Interviewer: The starting design is an antibody Fv, and its target is a carrier domain-containing protein from Photorhabdus, possibly just one domain of it.

The target sequence is: MKDNGYKSYKYNLGIKGQYMELEQKVLSIVNKIARKNVELGDELLKKNLIDSITTVDLILELQEEFDCYIPATDAESILETPKSIINYLNNLK

The starting design is: VH: QVQLVQSGAEVKKPGSSVKVSCKASGGTFFSSNIHWVRQAPGQGLEWIGRINHNNGETNYNQKFKGRATITADKSTSTAYMELSSLRSEDTAVYYCARRYLSEDFTTLYWGQGTLVTVSS VL: QIQLTQSPSSLSASVGDRVTITCSASSSILRAYWYQQKPGKAPKAWIYYTSNLESGVPSRFSGSGSGTDYTLTISSLQPEDFATYYCQQVLEYPRTFGGGTKVEIK

Predicted starting complex, target first:
């Protein structure tokens, strides 16, 4: 029972690495915060993969990696899933 | 093998400049942010600045008053730190540091360090 | 800029001792990060987000704290733990480090 700990990024190996860099970075950050591998559609707060304390860590990590701003008032919707995080970051460009 | 490899040790005269390189190898999952930190002999760690190599944004420690310039070449996975108007108190080991973003973990990797000695 | 003050600056301890190192920030930093450095080597990431151990860090290490006051604790010091430990804040730029705590064998 264990050990799903190592691979959404290997699961995505057939995808061109340059175009998947954003997804891989977001998943890597979320996996470290949640301390387990998550899927792009996982509802992070609803499934208790993060909580109010680790949400702060996630915001700080995303802001540092992407030089972006995540308003506290919008954080719940932005951080709903890894996919919603990716969509937010893409829309800033 | 994932690593950050820095250029070799340098001996410089006061008033000159030094440019230290830091090349990431072993993967494409390093953070876009490259940080530079120095450590004078017997002293603690001092943050110099950072660059985001995707958008060019930088921040610098004001102590260096525009003497430090951090640049990056994304195509070669290499960052550079140039320090001008060198003084003897700039003698230190200069480190680059960059997070590796694997699926399972994110951790800060440090280069091996580059000794810069400033002497007349 | 946020200044971090580590205490003590050095300590001598015996194998098996409990060691506590403190890091005090001039304003709230939300999280502390800790690095271990041995002579002649680059620092290693040790503790992130105040209390999470990096991979490979022995469970005798722990971190705690909040606001301005943070600690790194070694529950039973081992010979390989003799090193200098640094705390860091990453809340704002410039990033700042504590002055370090050197842990030496008695």
């Amino acid at each position: 029972m264990k050990d799903n700990g190592y691979k959404s990024y290997k699961y995505n190996l057939g995808i061109k690495g340059q175009y998947m860099e954003l997804e891989q970075k977001v998943l890597s950050i979320v996996n470290k915060i949640a301390r387990k591998n998550v899927e792009l559609g996982d509802e992070l707060l609803k499934k208790n993969l993060i909580d109010s304390i680790t949400t702060v860590d996630l915001i700080l990590e995303l802001q540092e990696e992407f030089d972006c701003y995540i308003p506290a008032t919008d954080a719940e919707s932005i951080l709903e899933t890894p996919k919603s995080i990716i969509n937010y970051l893409n829309n800033l460009k | 093998q994932v690593q950050l490899v820095q250029s070799g040790a340098e001996v410089k005269k006061p008033g000159s400049s030094v440019k230290v390189s830091c090349k990431a190898s072993g993967g494409t999952f390093f953070s876009s942010n490259i940080h530079w930190v120095r450590q004078a002999p017997g002293q603690g760690l001092e943050w110099i600045g950072r660059i985001n190599h995707n958008n060019g944004e930088t921040n610098y420690n004001q102590k260096f008053k525009g003497r430090a310039t951090i640049t990056a070449d994304k195509s070669t996975s290499t960052a550079y730190m140039e320090l001008s108007s060198l003084r003897s108190e700039d003698t230190a080991v200069y480190y680059c540091a960059r997070r590796y973003l694997s699926e399972d973990f994110t951790t800060l990797y440090w280069g091996q360090g580059t000794l810069v000695t400033v002497s007349s | 800029q946020i200044q971090l003050t580590q205490s003590p600056s050095s300590l001598s301890a015996s194998v098996g001792d409990r060691v506590t190192i403190t890091c005090s920030a001039s304003s709230s930093i939300l999280r502390a990060y800790w690095y271990q450095q041995k002579p002649g080597k680059a620092p290693k990431a040790w503790i992130y987000y105040t209390s999470n151990l990096e991979s490979g860090v022995p469970s005798r290490f722990s971190g705690s704290g909040s606001g301005t006051d943070y600690t790194l604790t070694i529950s039973s010091l081992q010979p390989e733990d003799f090193a200098t430990y640094y705390c860091q804040q990453v809340l704002e730029y410039p990033r700042t480090f504590g002055g370090g705590t050197k842990v030496e064998i008695k």

How does the antibody sit?

Designer: The structures and the effects on binding are all computed, not measured. Numbering runs sequentially along each chain, without an antibody scheme.

The binder covers a mostly helical surface with an acidic stretch, where four arginines form salt bridges: light-chain R31 with target D57, heavy-chain R99 with target E61, light-chain R95 with target E64, and heavy-chain R50 with target D67. Small polar residues in CDR-H1 hydrogen-bond around target K25, E64 and E65, while the CDR-H3 backbone bonds to target S28, N31 and K32. This design is our baseline, the best so far, on which changes are made and judged.

Interviewer: Do heavy-chain R50→Y and E103→T disrupt association with the target?

Designer: Yes, predicted association is severely disrupted. In the baseline, heavy-chain R50 pairs with target D67, and the backbone of heavy-chain E103 bonds to target N31. The variant has no reliable pose. Tyrosine cannot replace arginine's charge, but this trial alone cannot separate the two changes.

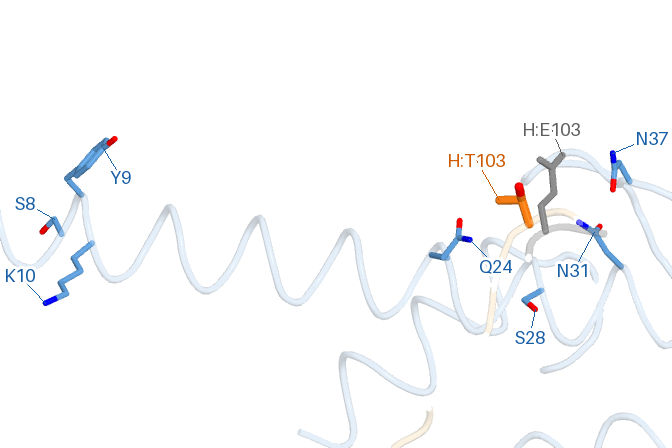
Heavy-chain E103→T near target Q24, S28, N31 and N37, with the old side chain gray, the new one orange and target residues blue. The close-ups each come from a single predicted structure, whose polar contacts are dashed; a bond that most other predictions lack is treated as absent in the text.

Interviewer: Is binding gained or reduced with light-chain Y93→F?

Designer: Neither; modelled binding is about the same, so the baseline stays. This CDR-L3 tyrosine only grazes target E64, and phenylalanine makes no lasting contact. The hydroxyl appears to contribute little.

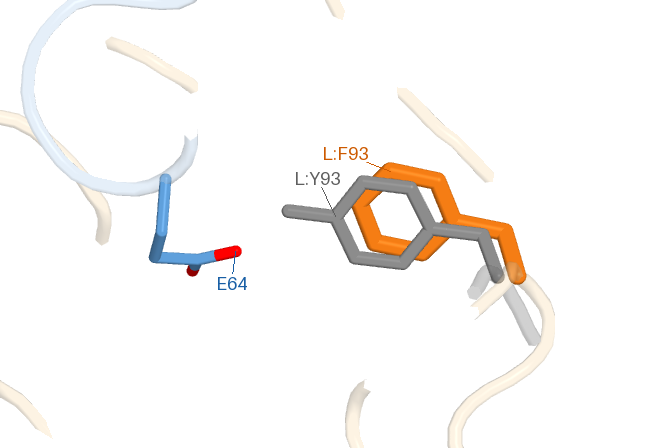
Light-chain Y93→F beside target E64.

Interviewer: How do heavy-chain S32→D and light-chain R31→Y affect recognition of the target?

Designer: Predicted recognition suffers greatly. Heavy-chain S32 hydrogen-bonds to target K25 and E65, while light-chain R31 pairs with target D57 and bonds to the backbone of target I53. Afterwards, the binder's placement is uncertain. Adding a negative charge and removing a positive one could both hurt against this acidic surface.

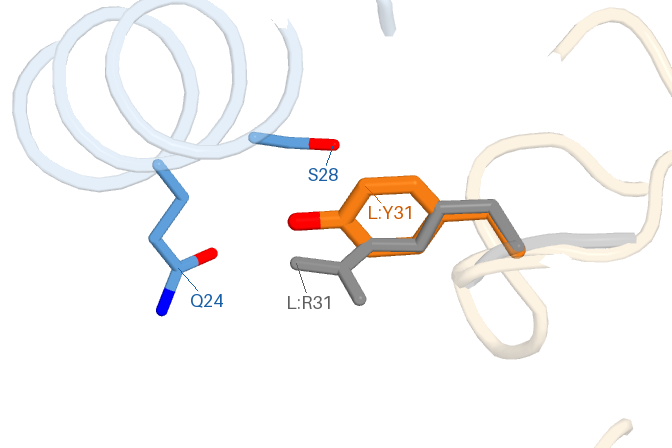
Light-chain R31→Y with target Q24 and S28, the old binder overlaid on the new pose.

Interviewer: What is your verdict on heavy-chain E103→G: a help, a hindrance, or neither?

Designer: A hindrance to predicted binding. This CDR-H3 residue bonds to target N31 through its backbone, which glycine could still do, yet no dependable pose emerges. Glycine's flexibility may make the loop less likely to hold its shape.

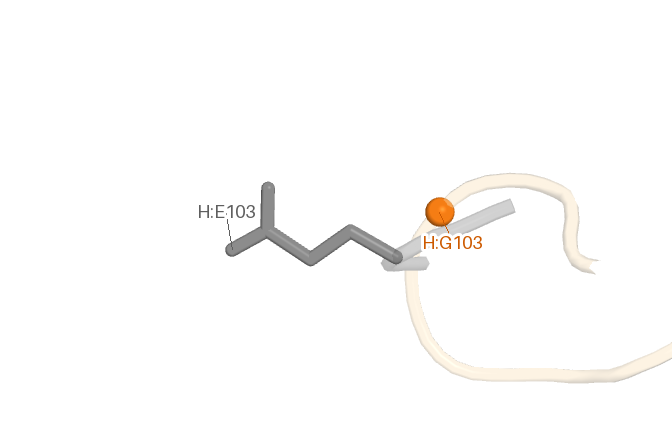
Heavy-chain E103→G, the old binder overlaid on the new pose, with no target residue close enough to draw.

Interviewer: Is heavy-chain E103→T on its own tolerated without loss of affinity?

Designer: Yes, computed affinity is essentially unchanged, and the baseline stays. The backbone bond to target N31 gives way to glancing contacts with target S28, N31 and N37, and heavy-chain L101 now rests against target E65. Since threonine alone costs so little, heavy-chain R50→Y is the likely cause of the first trial's loss.

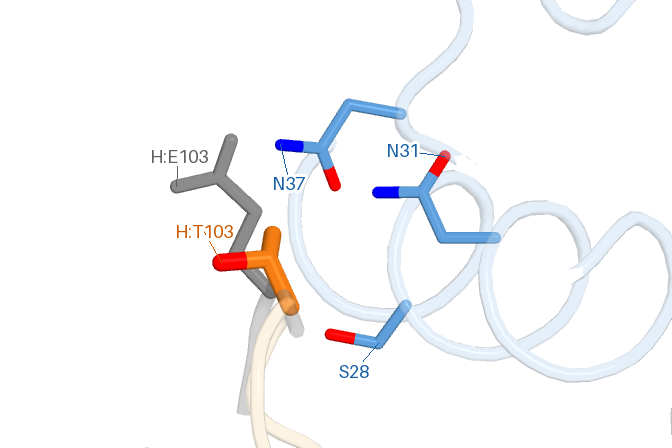
Heavy-chain E103→T with target S28, N31 and N37, the old binder overlaid on the new pose.

Interviewer: Do heavy-chain S31→D and light-chain Y48→D disrupt association?

Designer: Yes, modelled association falls sharply. Heavy-chain S31 hydrogen-bonds to target E65, and light-chain Y48, a framework residue, lies against target K32. The new contacts cannot be read with confidence. Repulsion from target E65 and the loss of an aromatic surface for the lysine are both plausible causes.

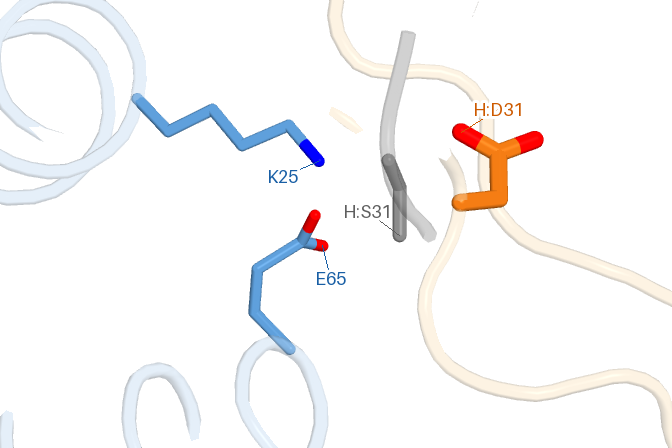
Heavy-chain S31→D near target K25 and E65.

Interviewer: Is binding gained or reduced with heavy-chain N52→Y and E103→Y?

Designer: Reduced, in the prediction. Heavy-chain N52, in CDR-H2, hydrogen-bonds to target D67 and the backbone of target E65, while heavy-chain E103 has its backbone bond to target N31. With two tyrosines, the pose is unresolved. A large ring may not fit the asparagine's polar niche, though either change could be responsible.

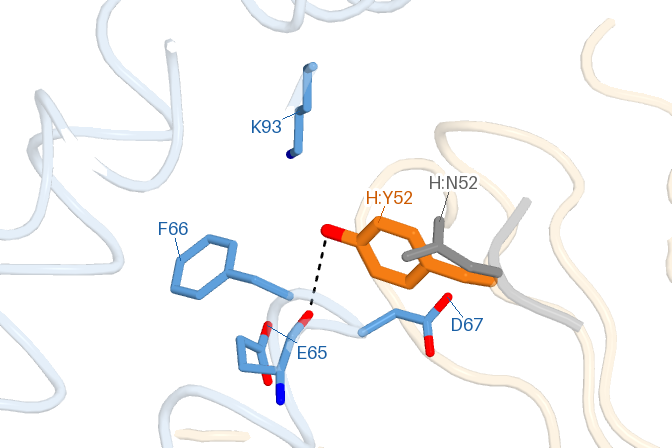
Heavy-chain N52→Y with target E65, F66, D67 and K93, the old binder overlaid on the new pose.

Interviewer: What does heavy-chain D104→E do to recognition?

Designer: Predicted recognition looks essentially the same, so the change is not kept. The aspartate's hydrogen bond to target N37 goes, and the longer glutamate finds no stable partner. Meanwhile, heavy-chain L101 gains contact with target E65, and heavy-chain E103 with target Q24. The lost bond seems either minor or compensated.

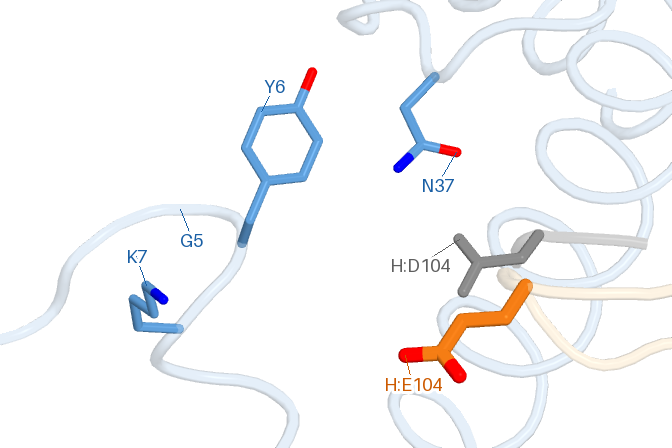
Heavy-chain D104→E with target G5, Y6, K7 and N37.

Interviewer: Is heavy-chain F29→S a help, a hindrance, or neither?

Designer: Neither, really, for computed binding, and the baseline holds. This CDR-H1 ring leans on target Q24, whereas serine has no consistent contact. Heavy-chain S102 loses its backbone bond to target S28, and heavy-chain N55 gains a hydrogen bond to target D67. The ring looks dispensable here.

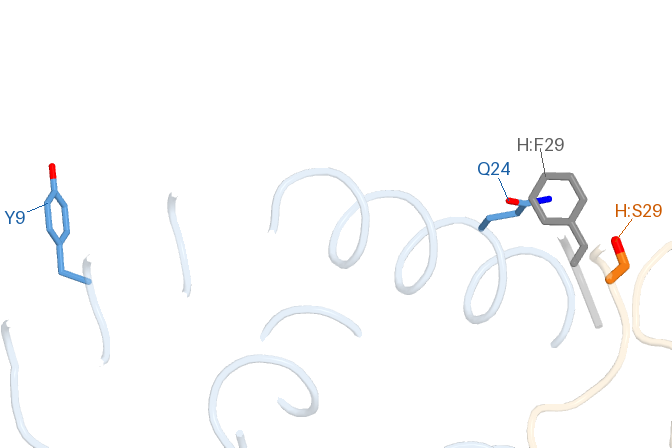
Heavy-chain F29→S near target Y9 and Q24.

Interviewer: Are heavy-chain S31→H and light-chain L30→Y tolerated without loss of affinity?

Designer: No, predicted affinity drops. The serine bonds to target E65, and the CDR-L1 leucine just brushes target V56 and L60. Both replacements are larger, so crowding is possible, but without a trustworthy pose the contacts cannot settle it.

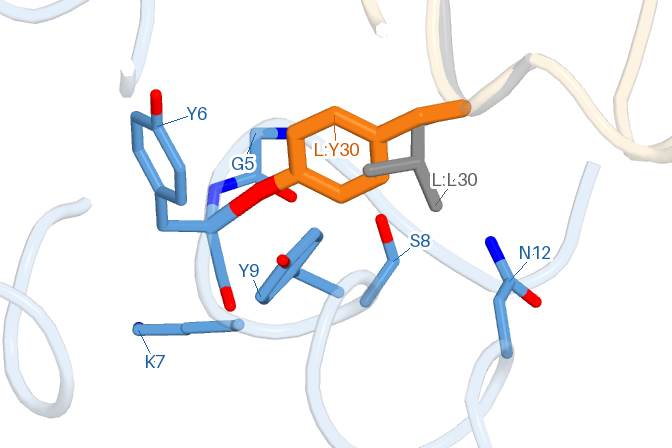
Light-chain L30→Y with target residues including Y6, Y9 and N12, the old binder overlaid on the new pose.

Interviewer: Does light-chain Y49→W disrupt association?

Designer: Yes, association is predicted to weaken. This CDR-L2 tyrosine nestles against target I33, D57 and E61 and hydrogen-bonds to that glutamate. Tryptophan leaves the binder without a clear placement. It is bulkier and lacks the hydroxyl, which suggests that being aromatic is not enough at this position.

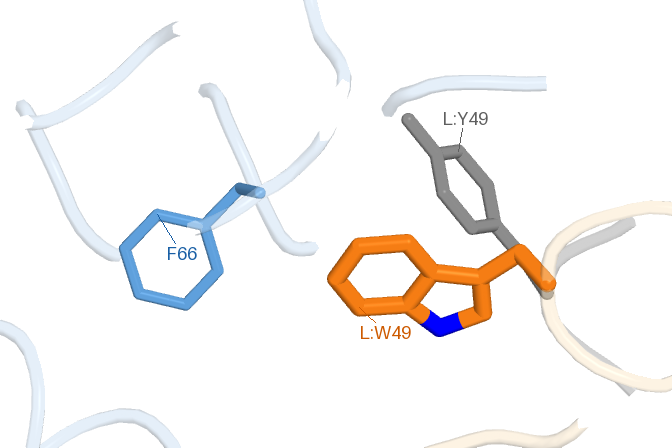
Light-chain Y49→W with target F66, the old binder overlaid on the new pose.

Interviewer: Is binding gained or reduced with heavy-chain T28→R and N52→Y?

Designer: Modelled binding is reduced. Heavy-chain T28 has no regular contact to lose, whereas heavy-chain N52 bonds to target E65 and D67. The new arrangement is uncertain. Both trials containing heavy-chain N52→Y fare worse, which casts suspicion on it, although neither isolates it.

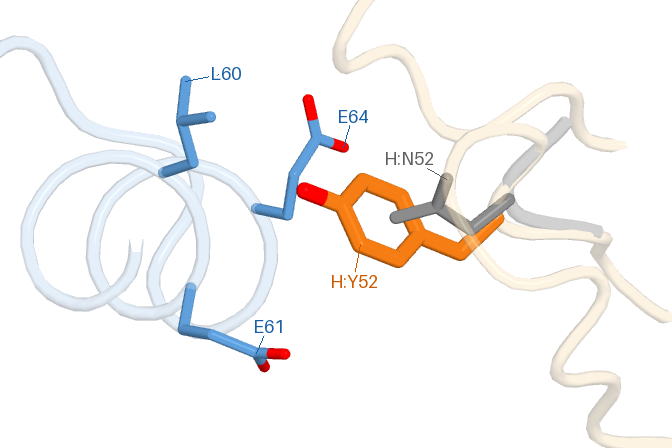
Heavy-chain N52→Y with target L60, E61 and E64, the old binder overlaid on the new pose.

Interviewer: How does recognition respond to heavy-chain R99→Y with light-chain Y49→T?

Designer: It suffers badly in the prediction. Both original residues hold target E61, the arginine by a salt bridge and the tyrosine by packing and a hydrogen bond. No convincing pose remains, perhaps because that glutamate loses both partners at once.

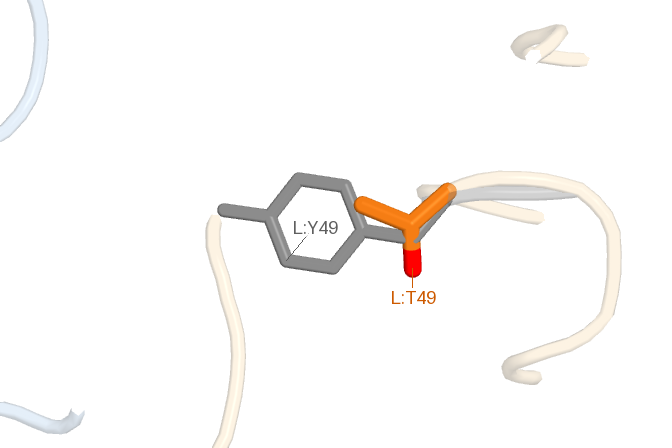
Light-chain Y49→T, the old binder overlaid on the new pose, with no target residue close enough to draw.

Interviewer: What is your verdict on heavy-chain H53→E and E57→I: a help, a hindrance, or neither?

Designer: A help to predicted binding, and both CDR-H2 changes enter the baseline. Heavy-chain position 53 has no persistent target contact before or after. Heavy-chain position 57 sits against target D67 in both designs, so isoleucine may preserve the packing while removing repulsion between two acids. A salt bridge also appears between heavy-chain K74 and target E21. Neither change can take the credit alone.

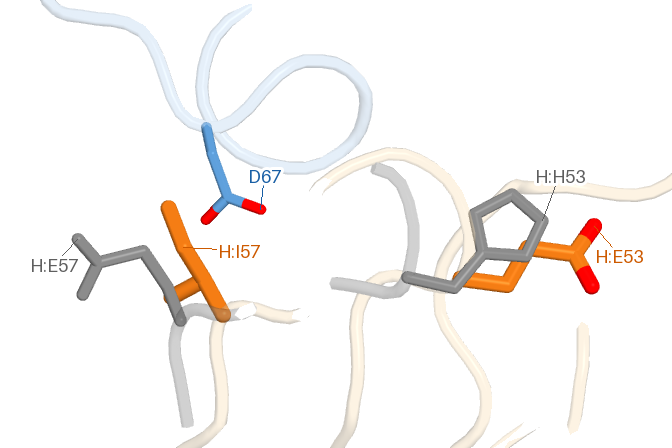
Heavy-chain E57→I and H53→E with target D67.

Interviewer: On that baseline, are heavy-chain I57→T and R99→E tolerated without loss of affinity?

Designer: No, computed affinity falls steeply. Beforehand, heavy-chain I57 touches target D67 and heavy-chain R99 pairs with target E61; afterwards, the binder cannot be placed reliably. Turning that charge attraction into repulsion is the likelier cause, though the threonine may contribute.

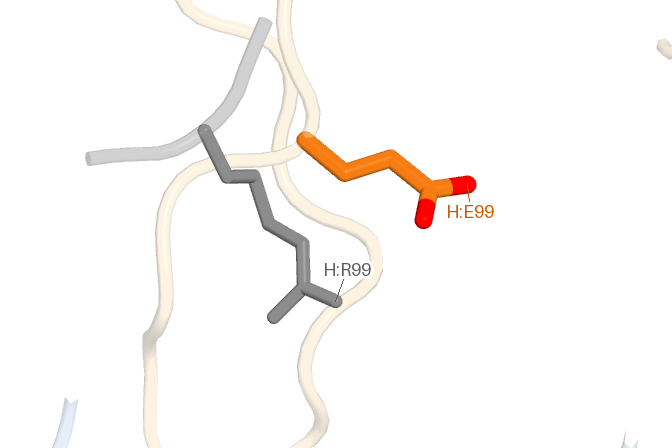
Heavy-chain R99→E, the old binder overlaid on the new pose, with no target residue close enough to draw.

Interviewer: Do heavy-chain R50→L and T106→S disrupt association?

Designer: Yes, predicted association is much weaker. Leucine loses the salt bridge to target D67, which also loses its hydrogen bond from heavy-chain N52 and its packing with heavy-chain I57. The serine still lies against target K32 but lacks threonine's backbone bond to it. The arginine seems to organise its neighbours, though both changes may matter.

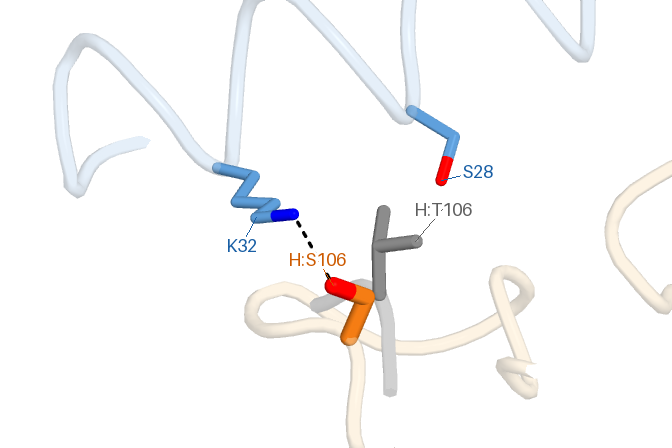
Heavy-chain T106→S near target S28 and K32.

Interviewer: Is binding gained or reduced with heavy-chain S32→K and light-chain Y48→W?

Designer: Greatly reduced, as modelled. The serine bonds to target K25 and E65, and the tyrosine supports target K32. Their replacements yield no credible pose. With both charges nearby on the target, heavy-chain position 32 may need a small neutral residue. That fits the earlier aspartate too, but each comes with a second change.

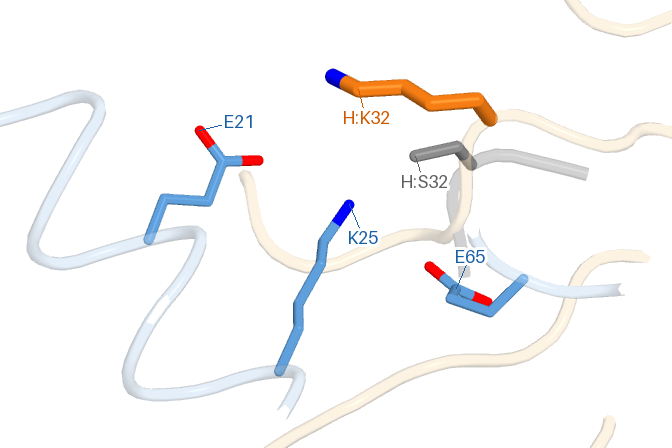
Heavy-chain S32→K near target E21, K25 and E65.

Interviewer: What is the effect of heavy-chain E103→L on recognition?

Designer: Predicted recognition improves, and the change joins the baseline. Leucine keeps the backbone bond to target N31, adds one to target S28, and packs against target Q24 and L27. Heavy-chain L101 also gains backbone bonds to target Q24 and S28. A nonpolar side chain of this reach may seat the loop against the helix. That would fit the shorter threonine bringing no gain and glycine doing harm; tyrosine may be too bulky, but its effect is not isolated.

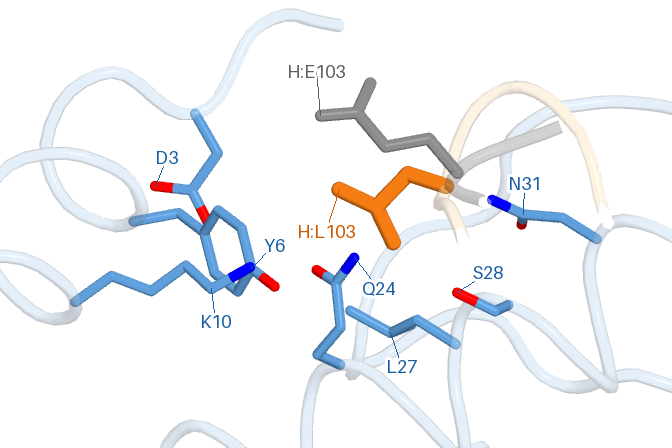
Heavy-chain E103→L with target residues including Q24, L27, S28 and N31.

Interviewer: Which design is best overall?

Designer: The one carrying heavy-chain H53→E, E57→I and E103→L. Its predicted binding is far better than the starting design's, with moderate confidence in the modelled interface.

Its sequence is: VH: QVQLVQSGAEVKKPGSSVKVSCKASGGTFFSSNIHWVRQAPGQGLEWIGRINENNGITNYNQKFKGRATITADKSTSTAYMELSSLRSEDTAVYYCARRYLSLDFTTLYWGQGTLVTVSS VL: QIQLTQSPSSLSASVGDRVTITCSASSSILRAYWYQQKPGKAPKAWIYYTSNLESGVPSRFSGSGSGTDYTLTISSLQPEDFATYYCQQVLEYPRTFGGGTKVEIK

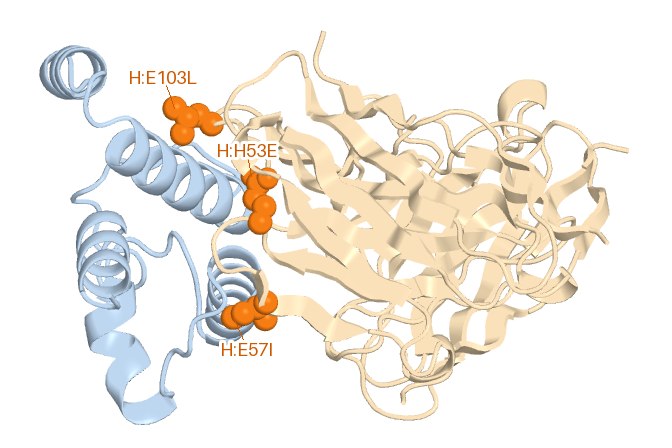
The whole final complex, with the target pale blue, the binder pale orange and the side chains that differ from the start as orange spheres.

Interviewer: So what does this target want from a binder?

Designer: The predictions favor arginines facing its acidic stretch. Every trial replacing heavy-chain R50, opposite target D67, or heavy-chain R99, opposite target E61, fares far worse, though always alongside another change. Light-chain R31 and R95 extend the pattern to target D57 and E64.

Around target K25, E65 and D67, they favor compact, neutral hydrogen-bonding residues: heavy-chain S31, S32 and N52. Tyrosine suits light-chain position 49, offering target E61 both a ring and a hydroxyl. Target K32 is held by light-chain Y48 and E54 and heavy-chain T106.

Medium-sized nonpolar side chains are favored at two heavy-chain positions: leucine at 103, against target Q24 and L27, and, less certainly, isoleucine at 57, accompanied by glutamate at 53. Heavy-chain F29 and D104 and light-chain Y93 look more forgiving.

The predictions argue against stripping out the arginines, putting charge or bulk into the small polar positions, placing tryptophan at light-chain 49, or using glycine at heavy-chain 103.